# Fitting a Nanobody to a Greasy, Acidic Helical Surface

The chemical problem here is a mixed surface. The target presents helices on which nonpolar side chains alternate with acidic ones, so a binder must cover greasy patches while also answering several negative charges. A side chain that suits one neighbor may offend the next.

The target is a type II toxin-antitoxin system toxin of the RelE/ParE family, from *Polaromonas* sp.; the sequence shown may be one domain of it. Toxins of this kind are normally held in check by a partner antitoxin.

Target sequence: MAGIKPALHSPQASVDIENTIDYYLVEAPHMVEHFVDALENAIAHIQRSPGTGSPRYAVELNIPGLQFWTLANFPFSLFYMEHDDHLWVVRLVHMSRDIPPSLQAGVV

The binder is a nanobody, a single antibody domain that makes contact mainly through three loops, CDR1, CDR2 and CDR3. Its residues are numbered sequentially along the chain shown, not by an antibody scheme.

Starting nanobody: EVQLVESGGGLVQAGESLRLSCAASGSLSDFRFVGWYRQPPGKQREGVAAIVRQIWIAYAESVKGRFAISKANAKNTVYLQMNSLRPEDTAVYYCKVSIGSDSYWGQGTQVTVSS

Backbone model:
């Protein structure tokens, strides 16, 4: 079988995801599972096709290999890097914001 | 089909604790989502706490630090430990689980916190 790399999450990405779920639990309870579905679909996509993400910020932030994939129907982008044996999910970032300097902390 | 039965609700005084239980007829390790919701009197149902994909634990901001969701896979039971209860926590509390594309709800358990 062709190898599908496991997706591992930075601590910062895990916090981003949990904060987003926290937000939806109160503000739009019906959207919680829709958000989780969109997140899982995005992760599955980058596992199948890791090279299809946008590299737009890699040069600007001097983070070679940084890519992102936007969640379907949600204003969040999943930032990730492909490593030899896994995908590293760096952050989940709301699309209305400039990319924060703290993104570099998640690449480790 | 998954059957869910909540228990542990009741009348308590502000500052006290309760532990809610939700017994499931299915294996908890198969659930992609387990969560607690509540419906305060005269208000819409709101989310309280969830365990998502066995790894993400999330809480409504109003309950962070006071409530803790957990599960015991061997007992097929989800718990909500509710500490430092306040009158605004008064609500019917519901357990929800999802497996595959299907969602299941319990019948609810009343929690009443007197001032």
């Amino acid at each position: 079988m062709a190898g599908i790399k496991p997706a591992l999450h930075s601590p910062q990405a895990s916090v981003d995801i949990e904060n987003t779920i926290d937000y939806y639990l109160v503000e739009a309870p019906h959207m919680v599972e829709h958000f989780v579905d969109a997140l899982e679909n995005a992760i599955a996509h980058i596992q199948r096709s890791p090279g299809t993400g946008s590299p737009r910020y890699a040069v600007e932030l001097n983070i070679p290999g940084l890519q992102f994939w936007t969640l379907a129907n949600f204003p969040f982008s999943l930032f990730y890097m492909e490593h030899d044996d896994h995908l590293w999910v760096v952050r989940l970032v709301h699309m209305s914001r400039d990319i924060p300097p703290s993104l570099q902390a998640g690449v480790v | 089909e998954v059957q869910l039965v909540e228990s542990g609700g009741g009348l308590v005084q502000a500052g006290e604790s309760l532990r809610l239980s939700c017994a499931a007829s299915g294996s908890l390790s198969d659930f992609r989502f387990v969560g607690w919701y509540r419906q305060p009197p005269g208000k819409q149902r709101e989310g309280v706490a969830a365990i998502v994909r066995q790894i993400w634990i999330a809480y409504a901001e109003s309950v962070k630090g006071r409530f803790a969701i957990s599960k015991a896979n061997a007992k097929n039971t989800v718990y909500l430990q509710m500490n430092s209860l306040r009158p605004e926590d008064t609500a019917v509390y519901y357990c929800k689980v999802s497996i595959g594309s299907d969602s299941y709800w319990g019948q609810g358990t009343q929690v009443t916190v007197s001032s």

Every structure and every binding effect described below is computed; none has been measured in a laboratory.

## The site and the starting contacts

The site is mostly helical. Its nonpolar members include Ile17, Ile21, Leu25, Val32, Val36 and Leu39 of the target, and its acids include Glu18, Asp22, Glu33, Asp37 and Glu40. In the starting nanobody, CDR2 does much of the covering: Val52 meets target Val36, Arg53 forms a salt bridge with Glu40, and Trp56 lies against His9, Ile17, Ile21 and Leu39. In CDR1, Arg32 pairs with Asp37 and Glu40, while Phe33 rests on Val32 and Glu33. Lys96 and Ser98 of CDR3 both engage Glu33.

Each round tests one or two substitutions on the current lead, which changes only when a round says so.

## CDR2 beside Ile21 and Asp22, and the tip of CDR3

Round 1 places glycine at Ala58, in CDR2. The substitution is computed to be favorable, and it becomes the current lead. Ala58 touches target Ile21 and Asp22; Gly58 makes only faint contact with them and with Leu25. The contacts therefore do not account for the gain, though a smaller residue may ease a tight spot.

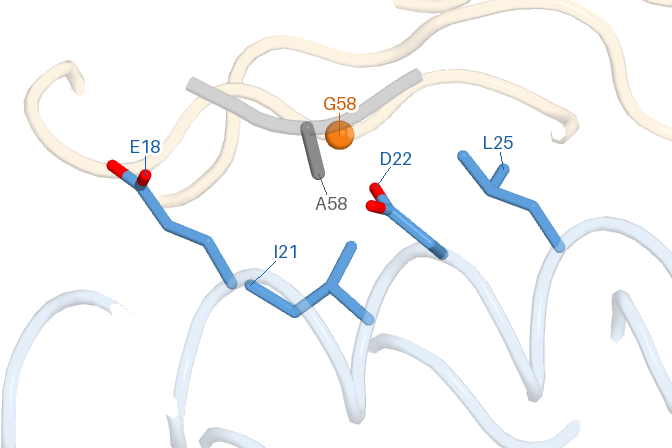
Glycine (orange) in place of Ala58 (gray), with target residues Glu18, Ile21, Asp22 and Leu25 in blue. In every panel, a dashed line is a polar contact in that particular model; only those that persist from model to model count as bonds in the text.

Round 2 combines arginine in place of Ile57 in CDR2 with glutamine in place of Ser98 in CDR3. Together they are computed to be neutral, so the lead stays. Ile57 only grazes target Glu18 and Asp22, whereas Arg57 gains a hydrogen bond to Glu18 through its backbone, not its charged side chain. Ser98 gives up its hydrogen bond to Glu33; Gln98 touches Glu33 and hydrogen-bonds to Asp37 instead. Nearby, Trp56 gains contact with Ser14 and Glu18 but loses Ile21. These gains and losses may roughly cancel.

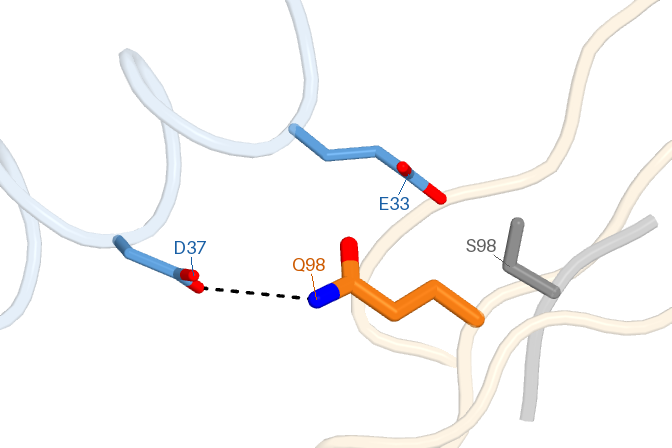
Glutamine in place of Ser98, with target residues Glu33 and Asp37.

Round 3 returns to position 58, with glutamate in place of Gly58. This one is computed to be strongly unfavorable and is dropped. Gly58 has only light contact with target Ile21, Asp22 and Leu25, and with Glu58 the model no longer settles on a reliable placement. A likely reason is that the new negative charge arrives close to Asp22, which is negative too.

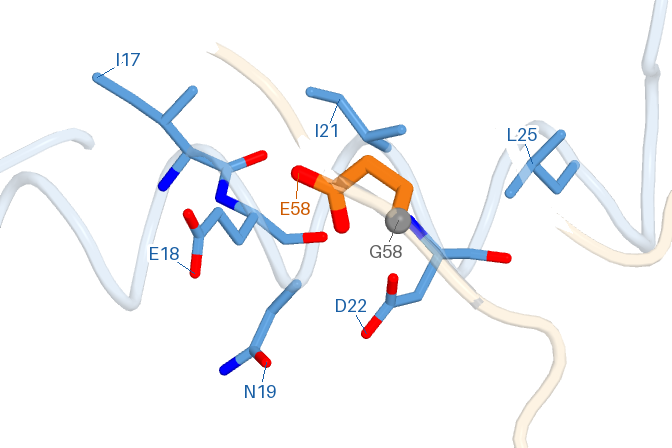
Glutamate in place of Gly58, laid onto the earlier design's pose, with target residues Ile17, Glu18, Asn19, Ile21, Asp22 and Leu25.

## CDR2 facing Val36 and Glu40

Round 4 puts tyrosine in place of Arg53, the CDR2 residue in a salt bridge with target Glu40. It is computed to be neutral, and the lead is unchanged. Tyr53 loses the salt bridge but hydrogen-bonds to Glu40 and also reaches Val36. That exchange of charge for a polar, aromatic side chain plausibly comes out even.

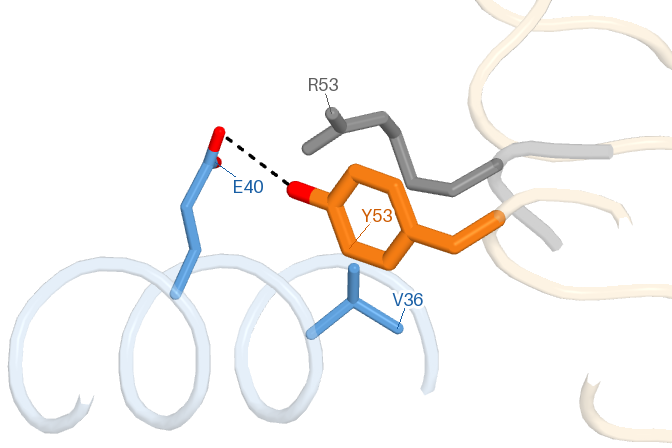
Tyrosine in place of Arg53, with target residues Val36 and Glu40.

Round 5 tries methionine in place of the neighboring Val52. The effect is again computed to be neutral, and Val52 remains in the lead. Val52 sits against target Val36; Met52 keeps that contact and adds Val32. Since both side chains are nonpolar and both meet nonpolar valines, a similar result is unsurprising, although the extra contact brings no predicted gain.

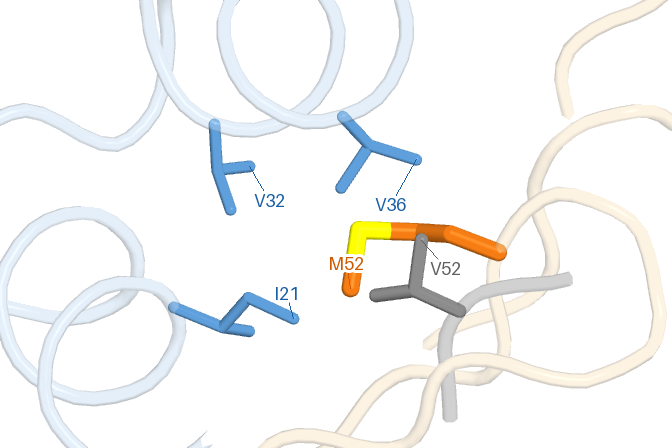
Methionine in place of Val52, with target residues Ile21, Val32 and Val36.

Round 6 pairs isoleucine in place of Trp56 with tyrosine in place of Ser98. The pair is computed to be strongly unfavorable, and neither substitution is kept. In the lead, Trp56 covers target His9, Ile17 and Ile21, while Ser98 hydrogen-bonds to Glu33; in the variant, neither new residue has a dependable placement. Losing the broad aromatic ring at 56 may matter, but this round cannot separate that from the larger side chain at 98.

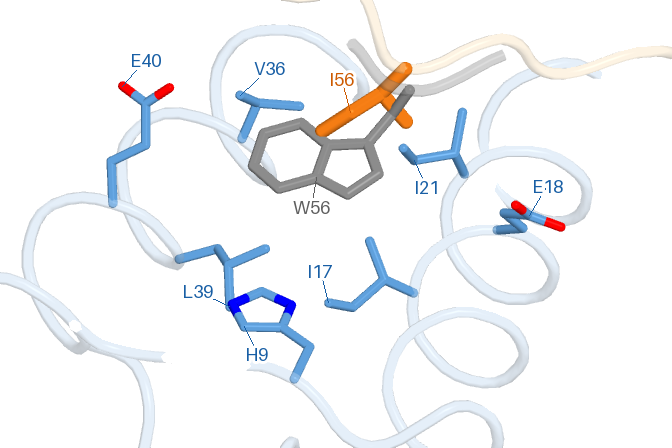
Isoleucine in place of Trp56, with target residues His9, Ile17, Glu18, Ile21, Val36, Leu39 and Glu40.

## The CDR1 charge and its CDR2 neighbors

Round 7 brings phenylalanine in place of Arg32, in CDR1, and tyrosine in place of Ile57. Computed to be unfavorable, the pair is set aside. Arg32 forms salt bridges with target Glu33 and Asp37 in this lead; Phe32 only rests against Glu33. Tyr57 touches Glu18 and Asp22 as lightly as Ile57 does. The contacts point toward the lost positive charge among acids, though the two substitutions are not tested apart.

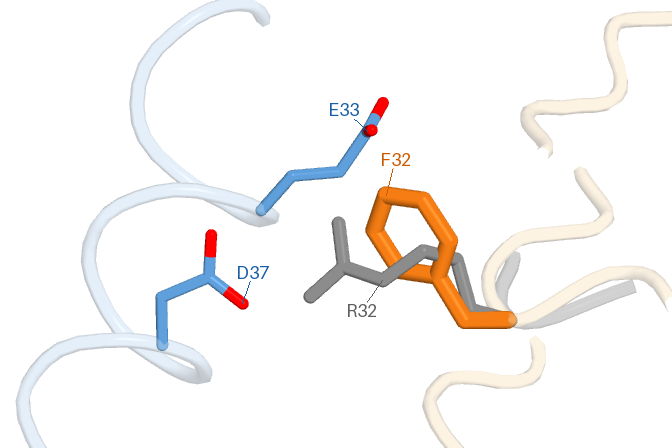
Phenylalanine in place of Arg32, with target residues Glu33 and Asp37.

Round 8 joins lysine in place of Val52 to tyrosine in place of Arg53. The combination is computed to be strongly unfavorable, and the lead stands. Neither residue is placed reliably. Because Tyr53 alone is computed to be neutral on this same lead, suspicion falls on Lys52, or on the two acting together. A charged side chain is probably a poor replacement for valine beside nonpolar Val36 of the target.

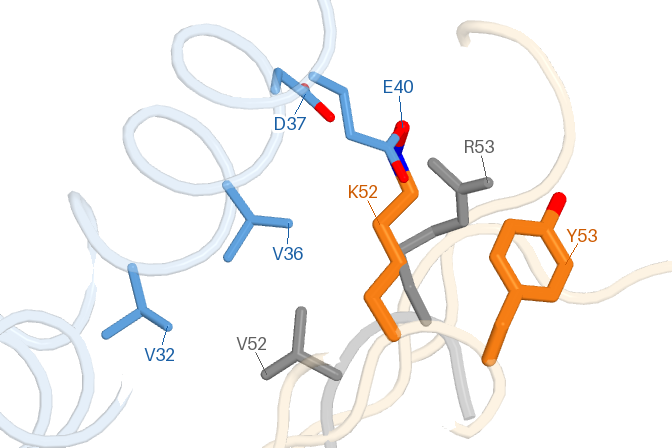
Lysine in place of Val52 and tyrosine in place of Arg53, with target residues Val32, Val36, Asp37 and Glu40.

Round 9 sets arginine in place of Ala50 and isoleucine in place of Arg53, both in CDR2. This pair, too, is computed to be strongly unfavorable and is not carried forward. Ala50 lies lightly near target Leu25, and Arg53 holds its salt bridge with Glu40; the variant has no settled placement for either new residue. A long, charged side chain near Leu25 may be hard to accommodate, but Ile53 also gives up a charge, so the cause remains open.

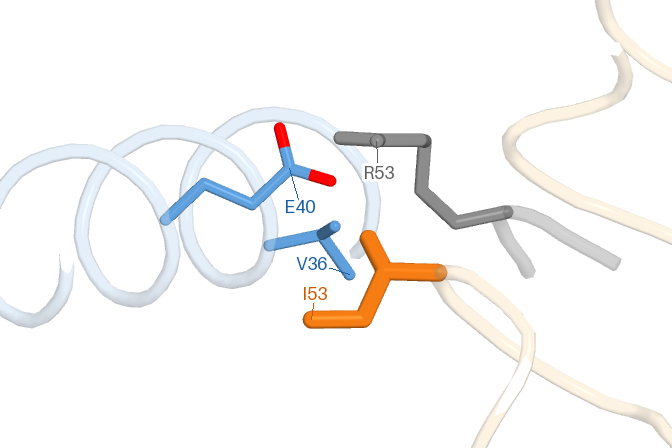
Isoleucine in place of Arg53, with target residues Val36 and Glu40.

## CDR2 across the greasy patch

Round 10 makes two substitutions, leucine in place of Arg53 and phenylalanine in place of Trp56. The pair is computed to be strongly favorable, and both become part of the current lead. Leu53 trades the salt bridge with target Glu40 for contact with Val36, Leu39 and Glu40. Phe56 keeps His9 and Ile17, leaves Ile21, and takes up Ser14 and Glu18. Elsewhere, Val52 now reaches Ile21 and the backbone of Ile57 hydrogen-bonds to Glu18. Better nonpolar coverage is a reasonable explanation, but the round does not show how much each substitution contributes.

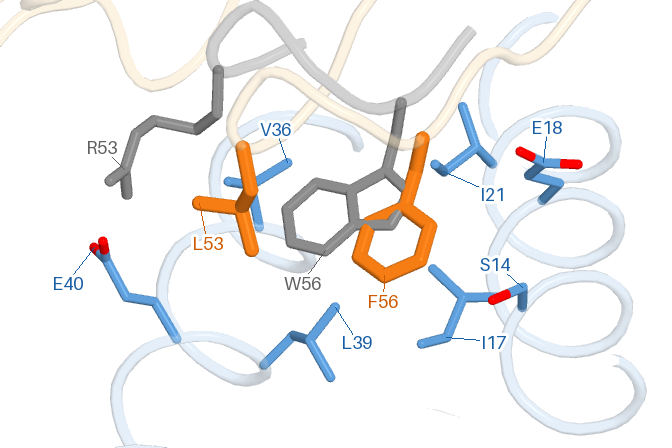
Leucine in place of Arg53 and phenylalanine in place of Trp56, with target residues Ser14, Ile17, Glu18, Ile21, Val36, Leu39 and Glu40.

Round 11 changes position 56 alone, with leucine in place of Phe56. On its own, this is computed to be strongly unfavorable, and Phe56 stays. Leu56 still meets target Ser14, Ile17 and Glu18 but loses His9. Leucine is nonpolar too, so the likely difference is the missing aromatic ring.

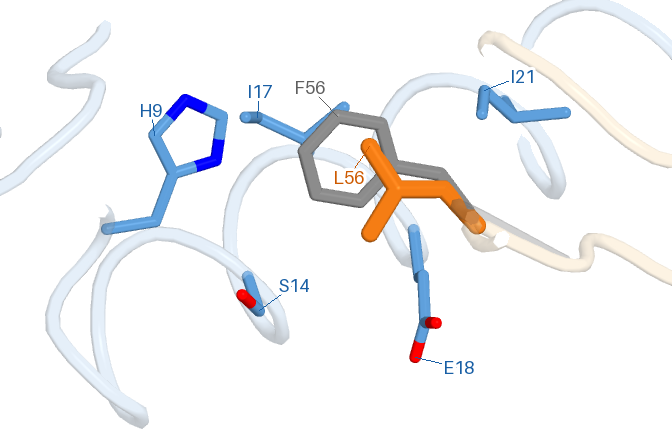
Leucine in place of Phe56, with target residues His9, Ser14, Ile17, Glu18 and Ile21.

## CDR2 and CDR3 near the acids

Round 12 tests histidine in place of Gly58 together with tyrosine in place of Ser98. They are computed to be strongly unfavorable, and the lead does not change. Gly58 brushes target Glu18, Ile21, Asp22 and Leu25, and Ser98 hydrogen-bonds to Glu33; the model finds no trustworthy position for either replacement. Both new side chains are much larger than the old ones, so crowding is possible at one site or both.

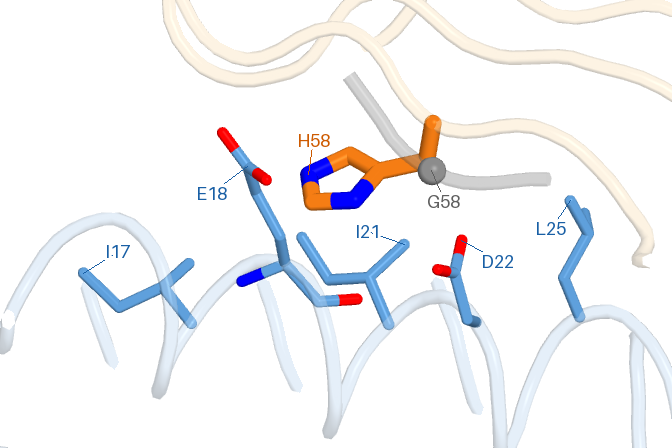
Histidine in place of Gly58, with target residues Ile17, Glu18, Ile21, Asp22 and Leu25.

Round 13 introduces aspartate in place of Tyr59, in CDR2, and threonine in place of Ser103, in CDR3. The outcome is computed to be unfavorable, and both are discarded. Position 59 keeps its backbone hydrogen bond to target Asp22, but Asp59 now brings a negative charge near that acid. Thr103 touches Glu33 as faintly as Ser103 does. Repulsion at Asp22 is the more plausible cause, though the pair is not split.

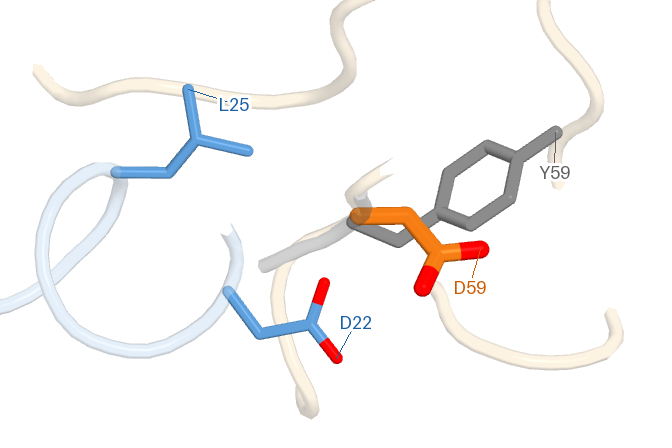
Aspartate in place of Tyr59, with target residues Asp22 and Leu25.

## CDR1 against Val32, and the backbone of CDR2

Round 14 substitutes arginine for Phe33, in CDR1. The change is computed to be strongly unfavorable, and Phe33 is retained. Phe33 rests on target Val32 and Glu33, while Arg33 has no dependable placement. Arginine might seem suited to Glu33, but it probably makes a poor substitute for a nonpolar ring against Val32.

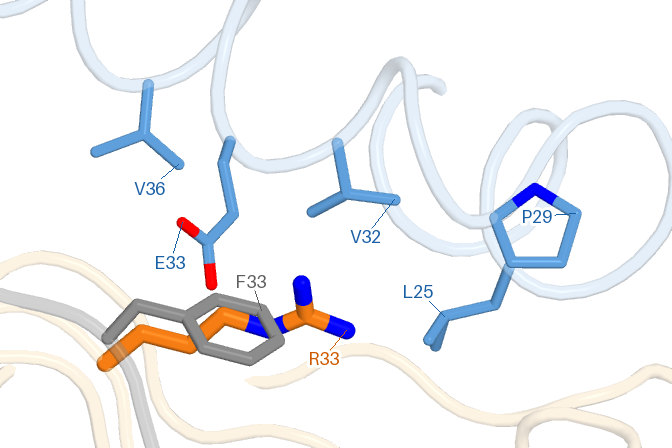
Arginine in place of Phe33, with target residues Leu25, Pro29, Val32, Glu33 and Val36.

Round 15 uses proline in place of Ile57 and isoleucine in place of Tyr59. Both are left out of the lead, since the pair is computed to be unfavorable. Ile57 hydrogen-bonds to target Glu18 through its backbone; Pro57 touches Glu18 without that bond. Ile59 retains the backbone hydrogen bond to Asp22. The lost bond at 57 may contribute, but the loss of tyrosine at 59 cannot be excluded.

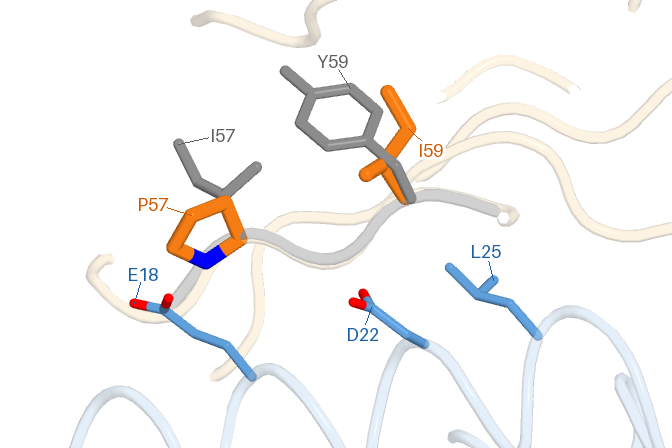
Proline in place of Ile57 and isoleucine in place of Tyr59, with target residues Glu18, Asp22 and Leu25.

Round 16 works in CDR1, with alanine in place of Phe31 and lysine in place of Arg32. The two are computed to be favorable together and join the current lead. Neither Phe31 nor Ala31 has a steady contact with the target, and Lys32 forms the same salt bridges with Asp37 and Glu40 as Arg32. The positive charge is preserved, but nothing in the contacts explains the improvement.

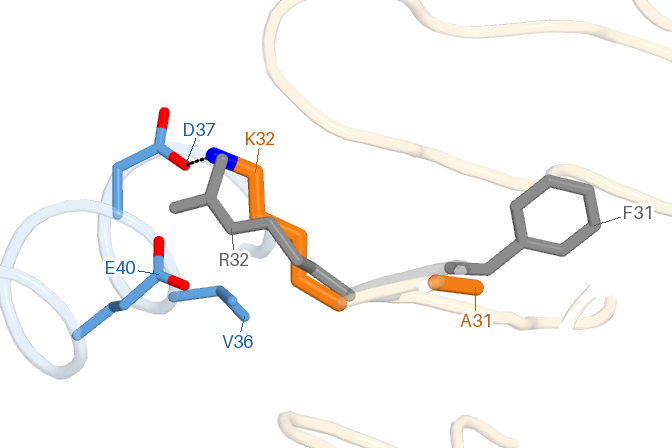
Alanine in place of Phe31 and lysine in place of Arg32, with target residues Val36, Asp37 and Glu40.

## The CDR3 tip and the outer part of CDR2

Round 17 places valine at Ser98, in CDR3. Taken alone, it is computed to be neutral, so Ser98 stays. Val98 exchanges the hydrogen bond to target Glu33 for simple contact with it. Lys32 gains contact with Val36, while Phe33 and Lys96 lose contact with Glu33. As these shifts run both ways, they may balance.

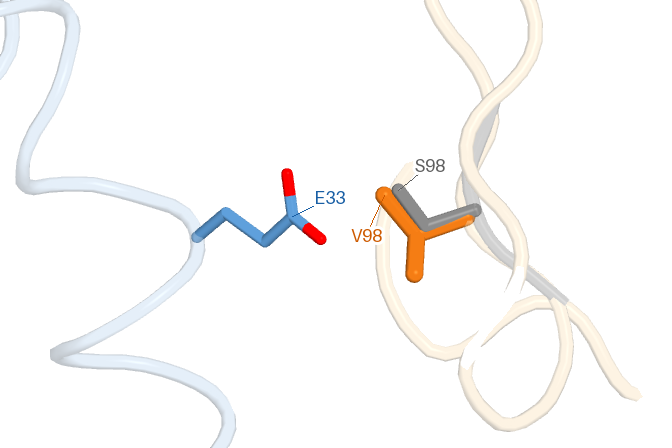
Valine in place of Ser98, with target residue Glu33.

Round 18 exchanges Ile55, in CDR2, for lysine. The result is computed to be neutral, and the lead is kept. Ile55 only skims target His9 and Glu18; Lys55 does the same and adds a slight touch on Ala7. With so little contact before or after, a small effect is understandable.

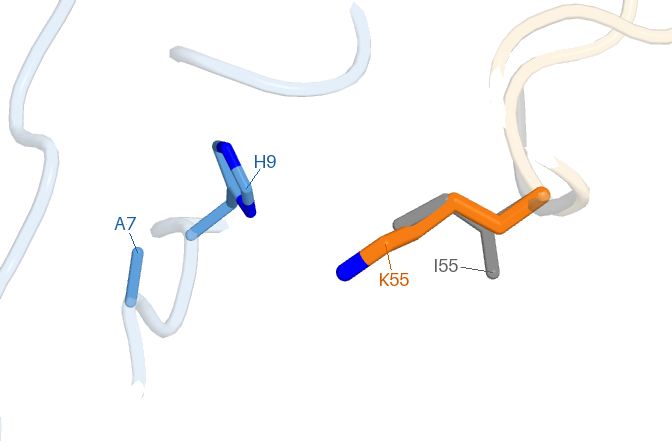
Lysine in place of Ile55, with target residues Ala7 and His9.

Round 19 combines asparagine in place of Ile55 with alanine in place of Phe56. The pair is computed to be strongly unfavorable and is rejected. Asn55 keeps only slight contact with target Glu18. Ala56 loses His9 and Ser14 and leaves weak contact with Ile17, Glu18 and Ile21. The missing ring at 56 is the likelier cause, in keeping with Leu56 alone, although Asn55 is not tested separately.

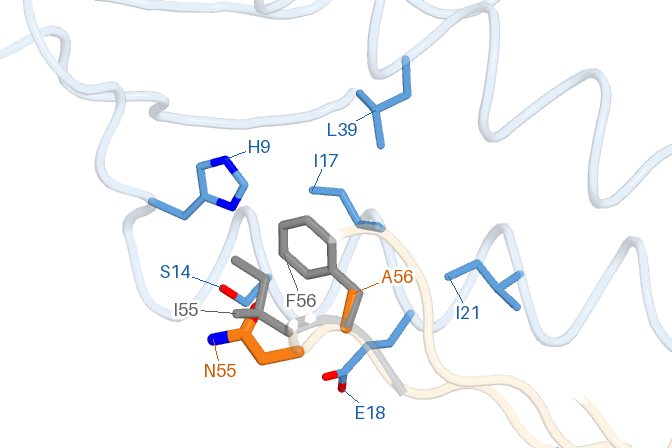
Asparagine in place of Ile55 and alanine in place of Phe56, with target residues His9, Ser14, Ile17, Glu18, Ile21 and Leu39.

## The resulting nanobody

The best design overall is the lead from round 16. It carries Ala31, Lys32, Leu53, Phe56 and Gly58, and is computed to be strongly favorable relative to the start.

Final nanobody: EVQLVESGGGLVQAGESLRLSCAASGSLSDAKFVGWYRQPPGKQREGVAAIVLQIFIGYAESVKGRFAISKANAKNTVYLQMNSLRPEDTAVYYCKVSIGSDSYWGQGTQVTVSS

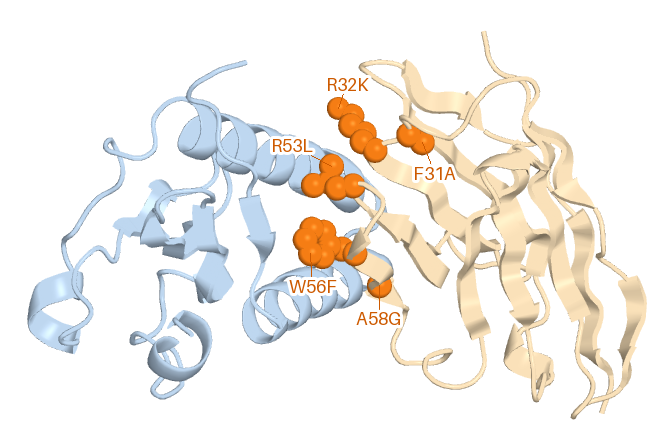
The whole final complex, with the target in pale blue, the binder in pale orange, and the side chains that differ from the start as orange spheres.

## What this target wants from a binder

The predictions favor a nonpolar center with positive charge placed beside the target's acids. At position 56 they favor an aromatic side chain: phenylalanine serves well against His9 and Ile17, and leucine alone is strongly unfavorable. Position 52 wants a nonpolar side chain near Val36; valine and methionine are about equal, while lysine appears in a strongly unfavorable pair. At 53, leucine belongs to the best design, but its gain came alongside Phe56, and arginine and tyrosine are predicted to be interchangeable there.

In CDR1, Phe33 should stay rather than give way to arginine. Position 32 favors a positive charge facing Asp37 and Glu40, with the caution that its variants were always tested in pairs. Lys96, in a salt bridge with Glu33, and Lys64, in one with Asp22, fit the same logic, but neither was varied.

Position 58 favors glycine. Glutamate there is strongly unfavorable, and histidine fails in a pair, so both bulk and negative charge are best avoided. Tyr59 is also worth keeping, since aspartate and isoleucine each appear in unfavorable pairs. At 57, proline is a doubtful choice. Position 98 tolerates serine or valine, whereas tyrosine occurs only in strongly unfavorable pairs and remains suspect, not proven harmful. Position 55 seems free to vary, at least to lysine.